User: How can a small protein grip a surface where greasy side chains lie among charged groups and exposed backbone? The target is a helix-turn-helix transcriptional regulator from Actinomycetes, possibly one domain of it.

Target: MPREPRRPHPGRVVFANRLRQLRLDAHMTQEQVAHRADLDRSFYVDVENGRHSVGLDRILDIADALNVEPASLFQRPT

Starting 92-residue minibinder: SRSVESVEVIERDGDEVVTSTYSDGTQLIAELIGGRISVSRVSANGNERLRFSFPAQSPEQARDVMAFFRDNPELYAGDPNNPYEDDEDLDQ

Predicted complex (target, then binder):
Amino acid sequence: MPREPRRPHPGRVVFANRLRQLRLDAHMTQEQVAHRADLDRSFYVDVENGRHSVGLDRILDIADALNVEPASLFQRPT
Amino acid sequence: SRSVESVEVIERDGDEVVTSTYSDGTQLIAELIGGRISVSRVSANGNERLRFSFPAQSPEQARDVMAFFRDNPELYAGDPNNPYEDDEDLDQ
């Protein structure tokens, strides 16, 4: 049978990698970020792995949870 | 579900506007005007709501942020069937 398609948009991967970098720099777990952003842990994990889209408001909630400016999430990783 | 219908880019004299239009008639508008980046949602009935705005710290930052919105419209589409999407943020 065909595998479930896993076609992450390239921009999701770039965003996911930046998000992971900022979370690790903040010394937070995925559960801690999800909790502070009022998201399910599984949804947050999917976003951080590039497997799910995320709305602008949820991105802003995540920026607040990480205590970073939203611009930080829209920049390329260094 | 909300898919990307179009992305329009207008550039003029160092300013830039990126407009993403989605299948449900909503839009996301990212603007770089006078060195300030502003991001707004527009509901299907035309109500515009500024979501955030900040002065760019450098031309390079501004370019990166605007390119990110131009290149990744699906990331910001949201999914109204997703329990974490705020359907009502785009209307009234």
């Amino acid at each position: 049978m065909p595998r479930e398609p896993r076609r992450p948009h390239p921009g999701r991967v770039v965003f996911a990698n930046r998000l992971r970098q900022l979370r690790l720099d903040a010394h937070m777990t995925q559960e801690q970020v999800a909790h502070r952003a009022d998201l399910d842990r599984s949804f947050y994990v999917d976003v951080e792995n590039g497997r799910h889209s995320v709305g602008l408001d949820r991105i802003l909630d995540i920026a607040d949870a990480l205590n970073v400016e939203p611009a930080s999430l829209f920049q390329r990783p260094t | 579900s909300r898919s990307v219908e179009s992305v329009e880019v207008i550039e003029r004299d160092g300013d830039e506007v990126v407009t993403s239009t989605y299948s449900d008639g909503t839009q996301l508008i990212a603007e770089l005007i006078g060195g300030r980046i502003s991001v707004s949602r527009v509901s299907a009935n035309g109500n515009e709501r500024l979501r955030f705005s900040f002065p760019a710290q450098s031309p390079e930052q501004a370019r990166d942020v605007m390119a990110f919105f131009r290149d990744n419209p699906e990331l910001y589409a949201g999914d109204p069937n997703n329990p974490y999407e705020d359907d009502e943020d785009l209307d009234q």

Reply: It has to bury nonpolar surface without leaving polar groups unpartnered. All structures and outcomes here are computed predictions, and real binding may differ.

User: State whether aspartate in place of the binder's loop residue Tyr84 is predicted to be favourable or unfavourable.

Reply: Neither; it looks neutral in the prediction. Neither the start nor this candidate has a reliable placement on the target, so contacts explain nothing. The start remains the baseline.

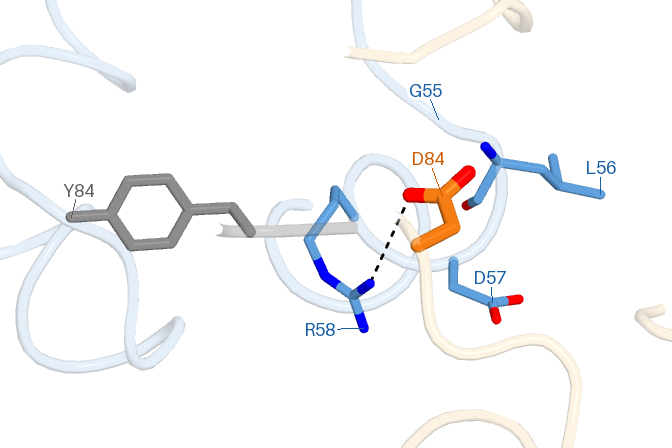
Aspartate in place of Tyr84 near target Asp57 and Arg58, with the old binder overlaid on the new pose, the old side chain gray, the new orange and target residues blue. Each close-up shows one of several predicted models, with close polar atoms joined by dashes; some don't hold up in repeat predictions, and the text doesn't count them.

User: Would tyrosine in place of Phe69, in the binder's first helix, disrupt binding?

Reply: Yes, predicted binding suffers. With no trustworthy pose, the added hydroxyl's role is unclear.

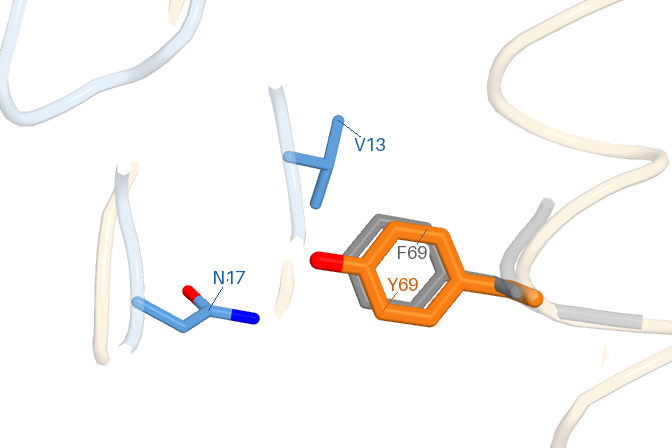
Tyrosine in place of Phe69, overlaid near target Val13 and Asn17.

User: Does leucine in place of Arg51, on the binder's fifth strand, together with tyrosine in place of Phe69, reduce binding?

Reply: Yes, it reduces predicted binding. The placement is still too uncertain to say why, and the baseline stands.

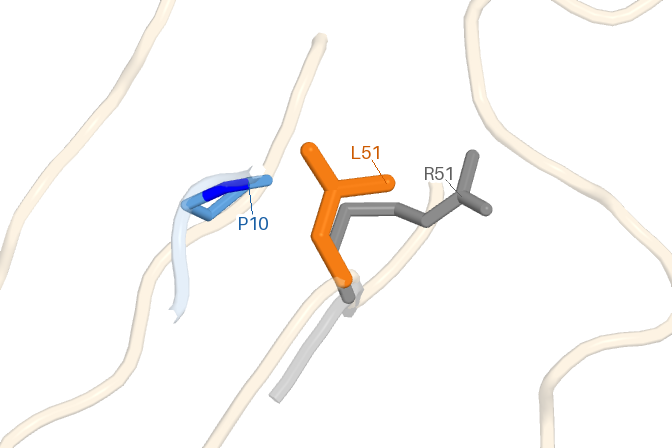
Leucine in place of Arg51, overlaid near target Pro10.

User: Suppose I introduce phenylalanine in place of the binder's loop residue Leu75. What happens?

Reply: Predicted binding increases greatly, and this candidate becomes the baseline. A well-defined pose appears, with Phe75 against the target's Phe15, Leu56, Ile59 and Phe74, and a backbone hydrogen bond to its Val54. The larger ring probably fills this hydrophobic patch well enough to anchor the loop.

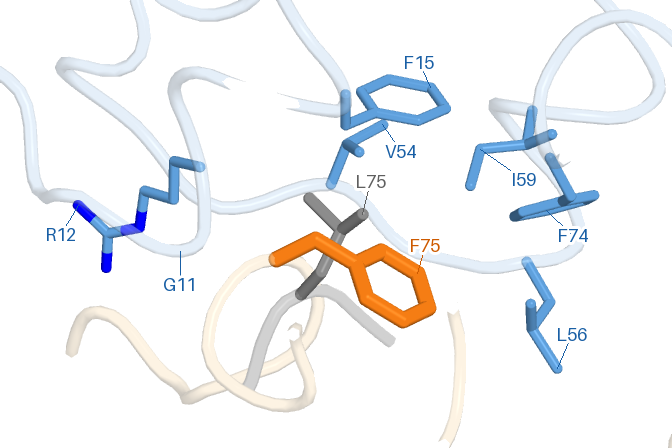
Phenylalanine in place of Leu75, among target Phe15, Val54, Leu56, Ile59 and Phe74.

User: In the binder's loop, Tyr76 rests on target Gly55 and Asn81 grazes target His52. Tell me whether valine in place of Tyr76, with glutamine in place of Asn81, gains or loses affinity.

Reply: It loses predicted affinity. Val76 only brushes the target's Val54, Leu56 and Ile59, and Gln81 has no lasting contact. Losing the ring may be the cost, but the substitutions are not separated.

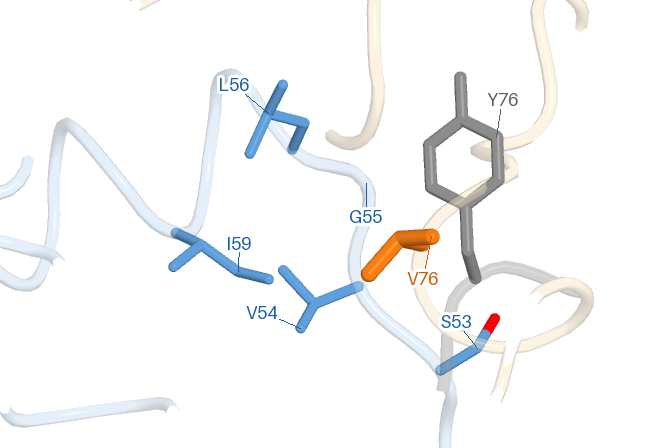
Valine in place of Tyr76, near target Val54, Gly55, Leu56 and Ile59.

User: Further along, Pro83 touches target Phe43, while Tyr84 lies against the target's Leu39, Phe43 and Arg58 and hydrogen-bonds to its Asp40. Would isoleucine in place of Pro83, with methionine in place of Tyr84, disrupt binding?

Reply: Yes, modelled binding is severely disrupted. Ile83 loses touch with the target, and Met84 keeps only target Arg58. Lost packing, hydrogen bonds and proline rigidity could all contribute.

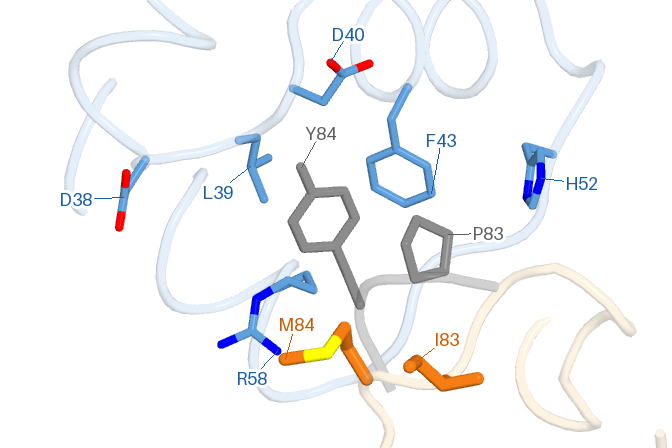
Isoleucine in place of Pro83 and methionine in place of Tyr84, near target Leu39, Asp40, Phe43 and Arg58.

User: Does tyrosine in place of Pro83 alone, beside target Phe43, reduce binding?

Reply: Yes, it is predicted to reduce it. Despite its size, Tyr83 finds no stable contact, which suggests that proline's compact ring holds the loop against the target.

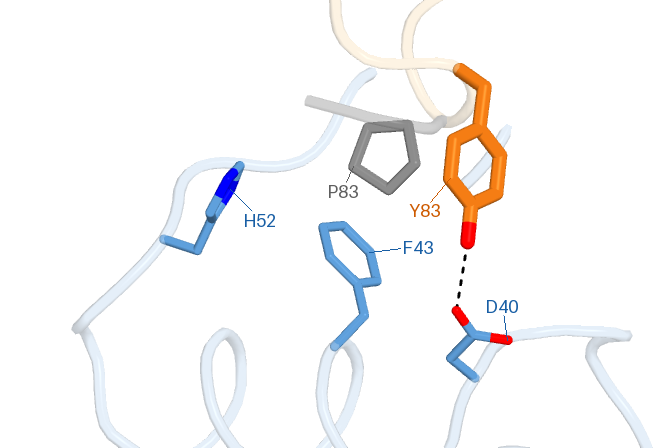
Tyrosine in place of Pro83, near target Asp40, Phe43 and His52.

User: Phe54, on the binder's fifth strand, leans on target Ala71. What happens with threonine in place of Phe54?

Reply: Predicted binding increases, giving a new baseline. Thr54 hardly reaches that alanine, but binder Phe52 now meets it, and binder Arg51 meets target Leu60. A smaller residue well suited to strands may let the sheet settle closer.

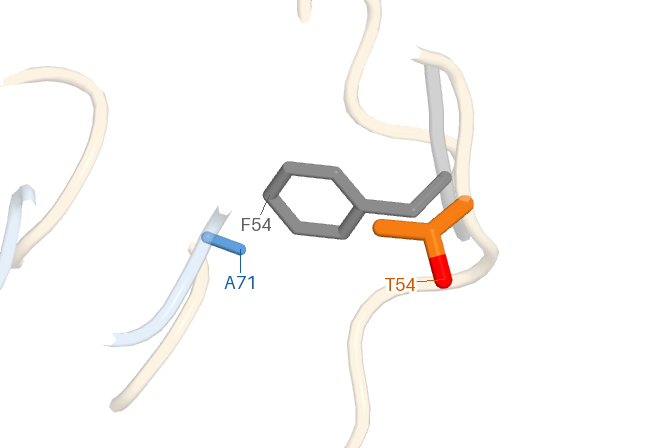
Threonine in place of Phe54, beside target Ala71.

User: Binder Phe69 contacts target Phe74. Tell me whether leucine in place of Phe69 gains or loses affinity.

Reply: It is expected to lose affinity. Leu69 still reaches the same ring while nearby contacts shift, so the cause is unclear; aromatic pairing may fit better.

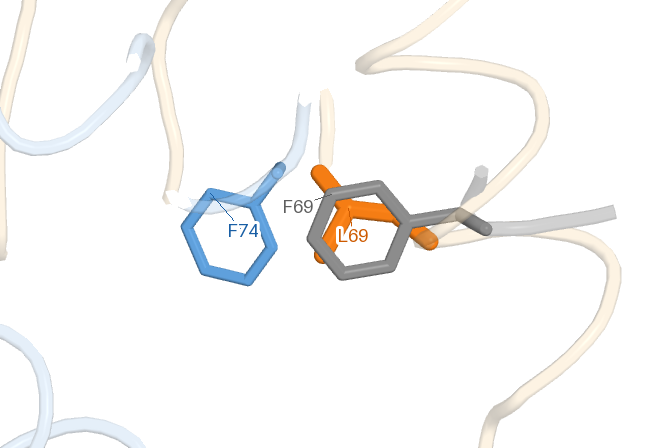
Leucine in place of Phe69, beside target Phe74.

User: Binder Arg51 lies along the target's Leu56, Asp57 and Leu60, forming a salt bridge with the aspartate, and binder Tyr76 rests on target Gly55. State whether lysine in place of Arg51, with phenylalanine in place of Tyr76, is favourable or unfavourable.

Reply: Favourable in the prediction, and both enter the baseline. Lys51 keeps the salt bridge and both leucines, while Phe76 now nestles against the target's Leu56 and Phe74. Shedding the hydroxyl plausibly lets the ring enter nonpolar surroundings, though neither substitution can take sole credit.

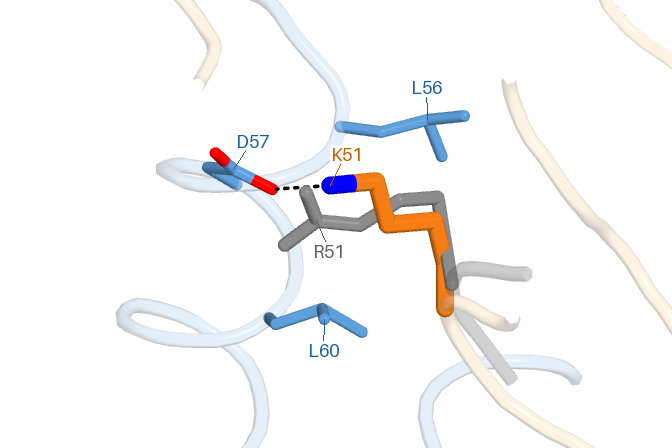
Lysine in place of Arg51, beside target Leu56, Asp57 and Leu60.

User: Asp64, in the binder's helix, touches target Gln75 and holds target Arg76 by a salt bridge and a hydrogen bond to its backbone. Would lysine in place of Asp64 disrupt binding?

Reply: Yes, computed binding is weakened. Lys64 merely skims the target's Phe74 and Gln75, probably because a positive charge cannot pair with the arginine.

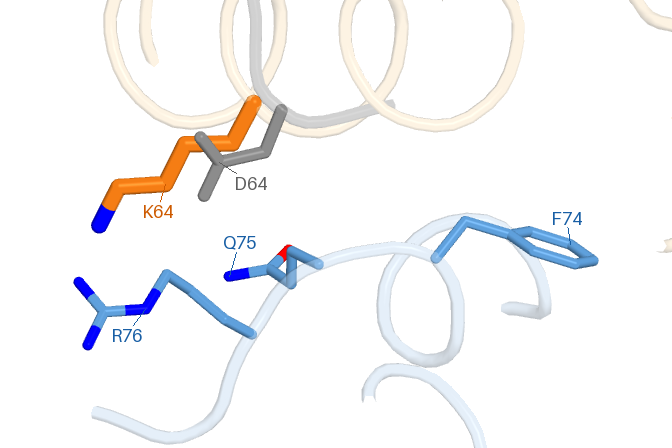
Lysine in place of Asp64, near target Phe74, Gln75 and Arg76.

User: The binder's helical Phe68 covers target Gly11, Val14, Phe15 and Phe74, and its Phe75 now covers target Gly11, Arg12, Phe15, Val54 and Ile59. Does valine in place of Phe68, with glutamate in place of Phe75, reduce binding?

Reply: Yes, predicted binding falls sharply. Val68 keeps only target Phe74, and Glu75 only target Arg12, with a salt bridge. That pairing apparently cannot repay stripping both rings from the hydrophobic patch.

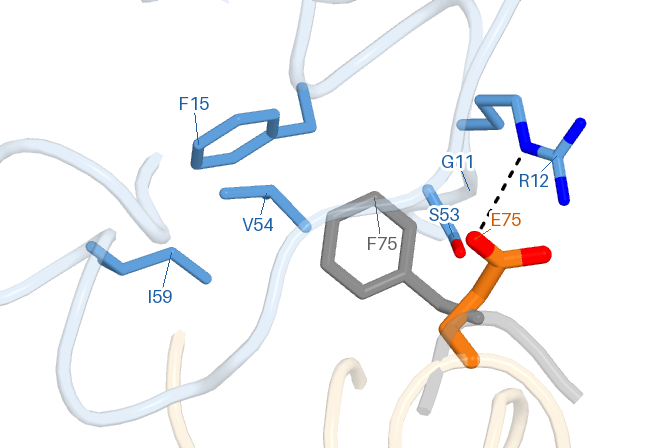
Glutamate in place of Phe75, near target Arg12, Phe15, Val54 and Ile59.

User: What happens with glutamate in place of Asp64, the binder's partner for target Arg76?

Reply: Predicted binding stays about level, and the baseline keeps aspartate. Glu64 loses the salt bridge but still touches target Gln75 and hydrogen-bonds to the target's Arg76 backbone, so the bridge itself seems dispensable.

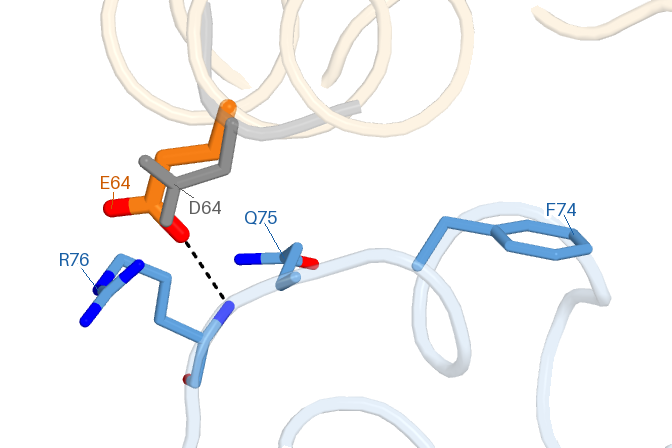
Glutamate in place of Asp64, near target Gln75 and Arg76.

User: The binder's loop residue Glu74 touches target His9. Tell me whether alanine in place of Glu74 gains or loses affinity.

Reply: Neither; modelled affinity is essentially unchanged, and glutamate stays. Ala74 makes no persistent contact, suggesting that the histidine contributes little.

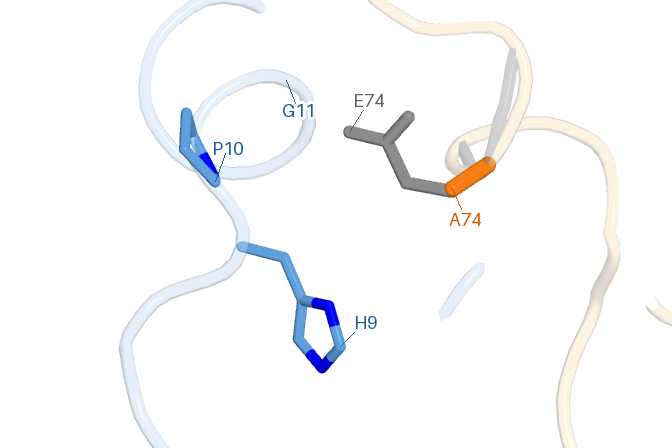
Alanine in place of Glu74, near target His9, Pro10 and Gly11.

User: Binder Phe68 spans the hydrophobic patch, while loop residue Gly78 grazes target Arg12 and Ser53. State whether threonine in place of Phe68, with phenylalanine in place of Gly78, is favourable or unfavourable.

Reply: Unfavourable, as modelled. Thr68 touches target Phe74 and hydrogen-bonds to its backbone but gives up the target's Gly11, Val14 and Phe15. Phe78 finds no steady partner. Lost packing or lost glycine flexibility could be responsible.

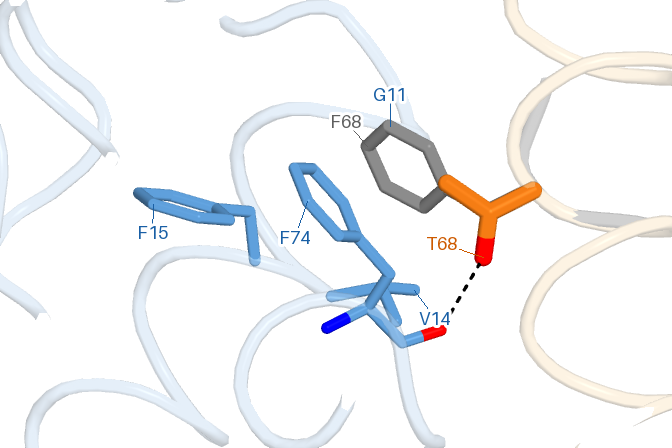
Threonine in place of Phe68, near target Gly11, Val14, Phe15 and Phe74.

User: Binder Tyr84 contacts target Leu39, Phe43, Arg58 and the Asp40 backbone, and binder Glu85 hydrogen-bonds through its backbone to that arginine. Would asparagine in place of Tyr84, with alanine in place of Glu85, disrupt binding?

Reply: No, predicted binding looks undisturbed, and the baseline stands. Asn84 retains target Phe43 and Arg58 and adds a backbone hydrogen bond with target Gly55, while Ala85 only brushes the target's loop from His52 to Gly55. New backbone bonding may offset the missing ring.

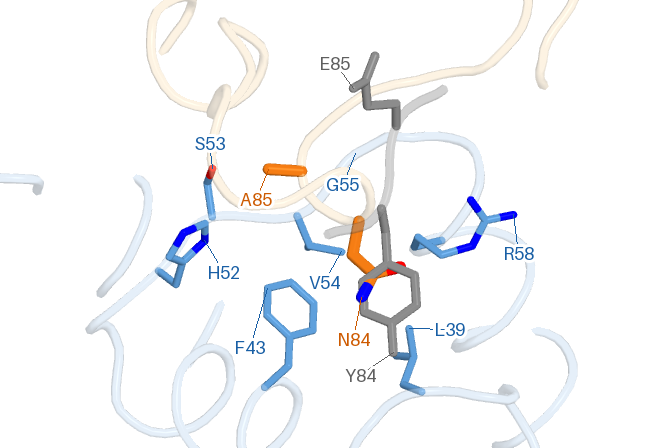
Asparagine in place of Tyr84 and alanine in place of Glu85, near target Leu39, Phe43, Gly55 and Arg58.

User: Binder Phe75 sits against target Gly11, Arg12, Phe15, Val54 and Ile59. Does isoleucine in place of Phe75 reduce binding?

Reply: Yes, it reduces expected binding. Ile75 keeps target Gly11, Arg12 and Phe15 and forms a backbone hydrogen bond with target Val54, but no longer reaches target Ile59. Hydrophobicity alone seems insufficient without the ring's reach.

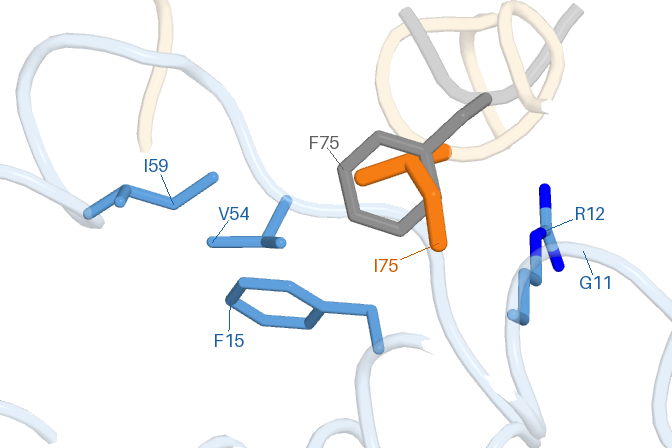
Isoleucine in place of Phe75, near target Arg12, Phe15, Val54 and Ile59.

User: Which candidate ranks highest overall?

Reply: The one with lysine in place of Arg51, threonine in place of Phe54, and phenylalanine in place of both Leu75 and Tyr76. It is predicted to bind far better than the start, with a confidently modelled interface.

Its sequence: SRSVESVEVIERDGDEVVTSTYSDGTQLIAELIGGRISVSRVSANGNERLKFSTPAQSPEQARDVMAFFRDNPEFFAGDPNNPYEDDEDLDQ

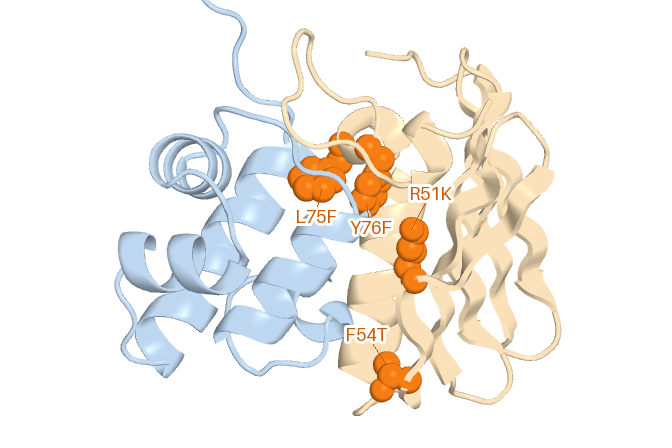
The final complex, with the target pale blue, the binder pale orange and side chains differing from the start as orange spheres.

User: What does this target want from a binder?

Reply: The predictions favour aromatic cover for the target's Phe15, Leu56, Ile59 and Phe74. The evidence is clearest for phenylalanine at binder position 75, followed by 69; at 68 and 76 it comes only from paired substitutions. Around that core, they favour a small residue at binder position 54, proline at 83, an acid at 64 facing target Arg76, and a long, positive side chain at 51 beside target Asp57.

Binder position 74 tolerates alanine, and 84 and 85 tolerate asparagine and alanine together. The predictions disfavour shrinking the core rings or making them polar, placing a positive charge at 64, and swapping the loop's proline for something bulkier.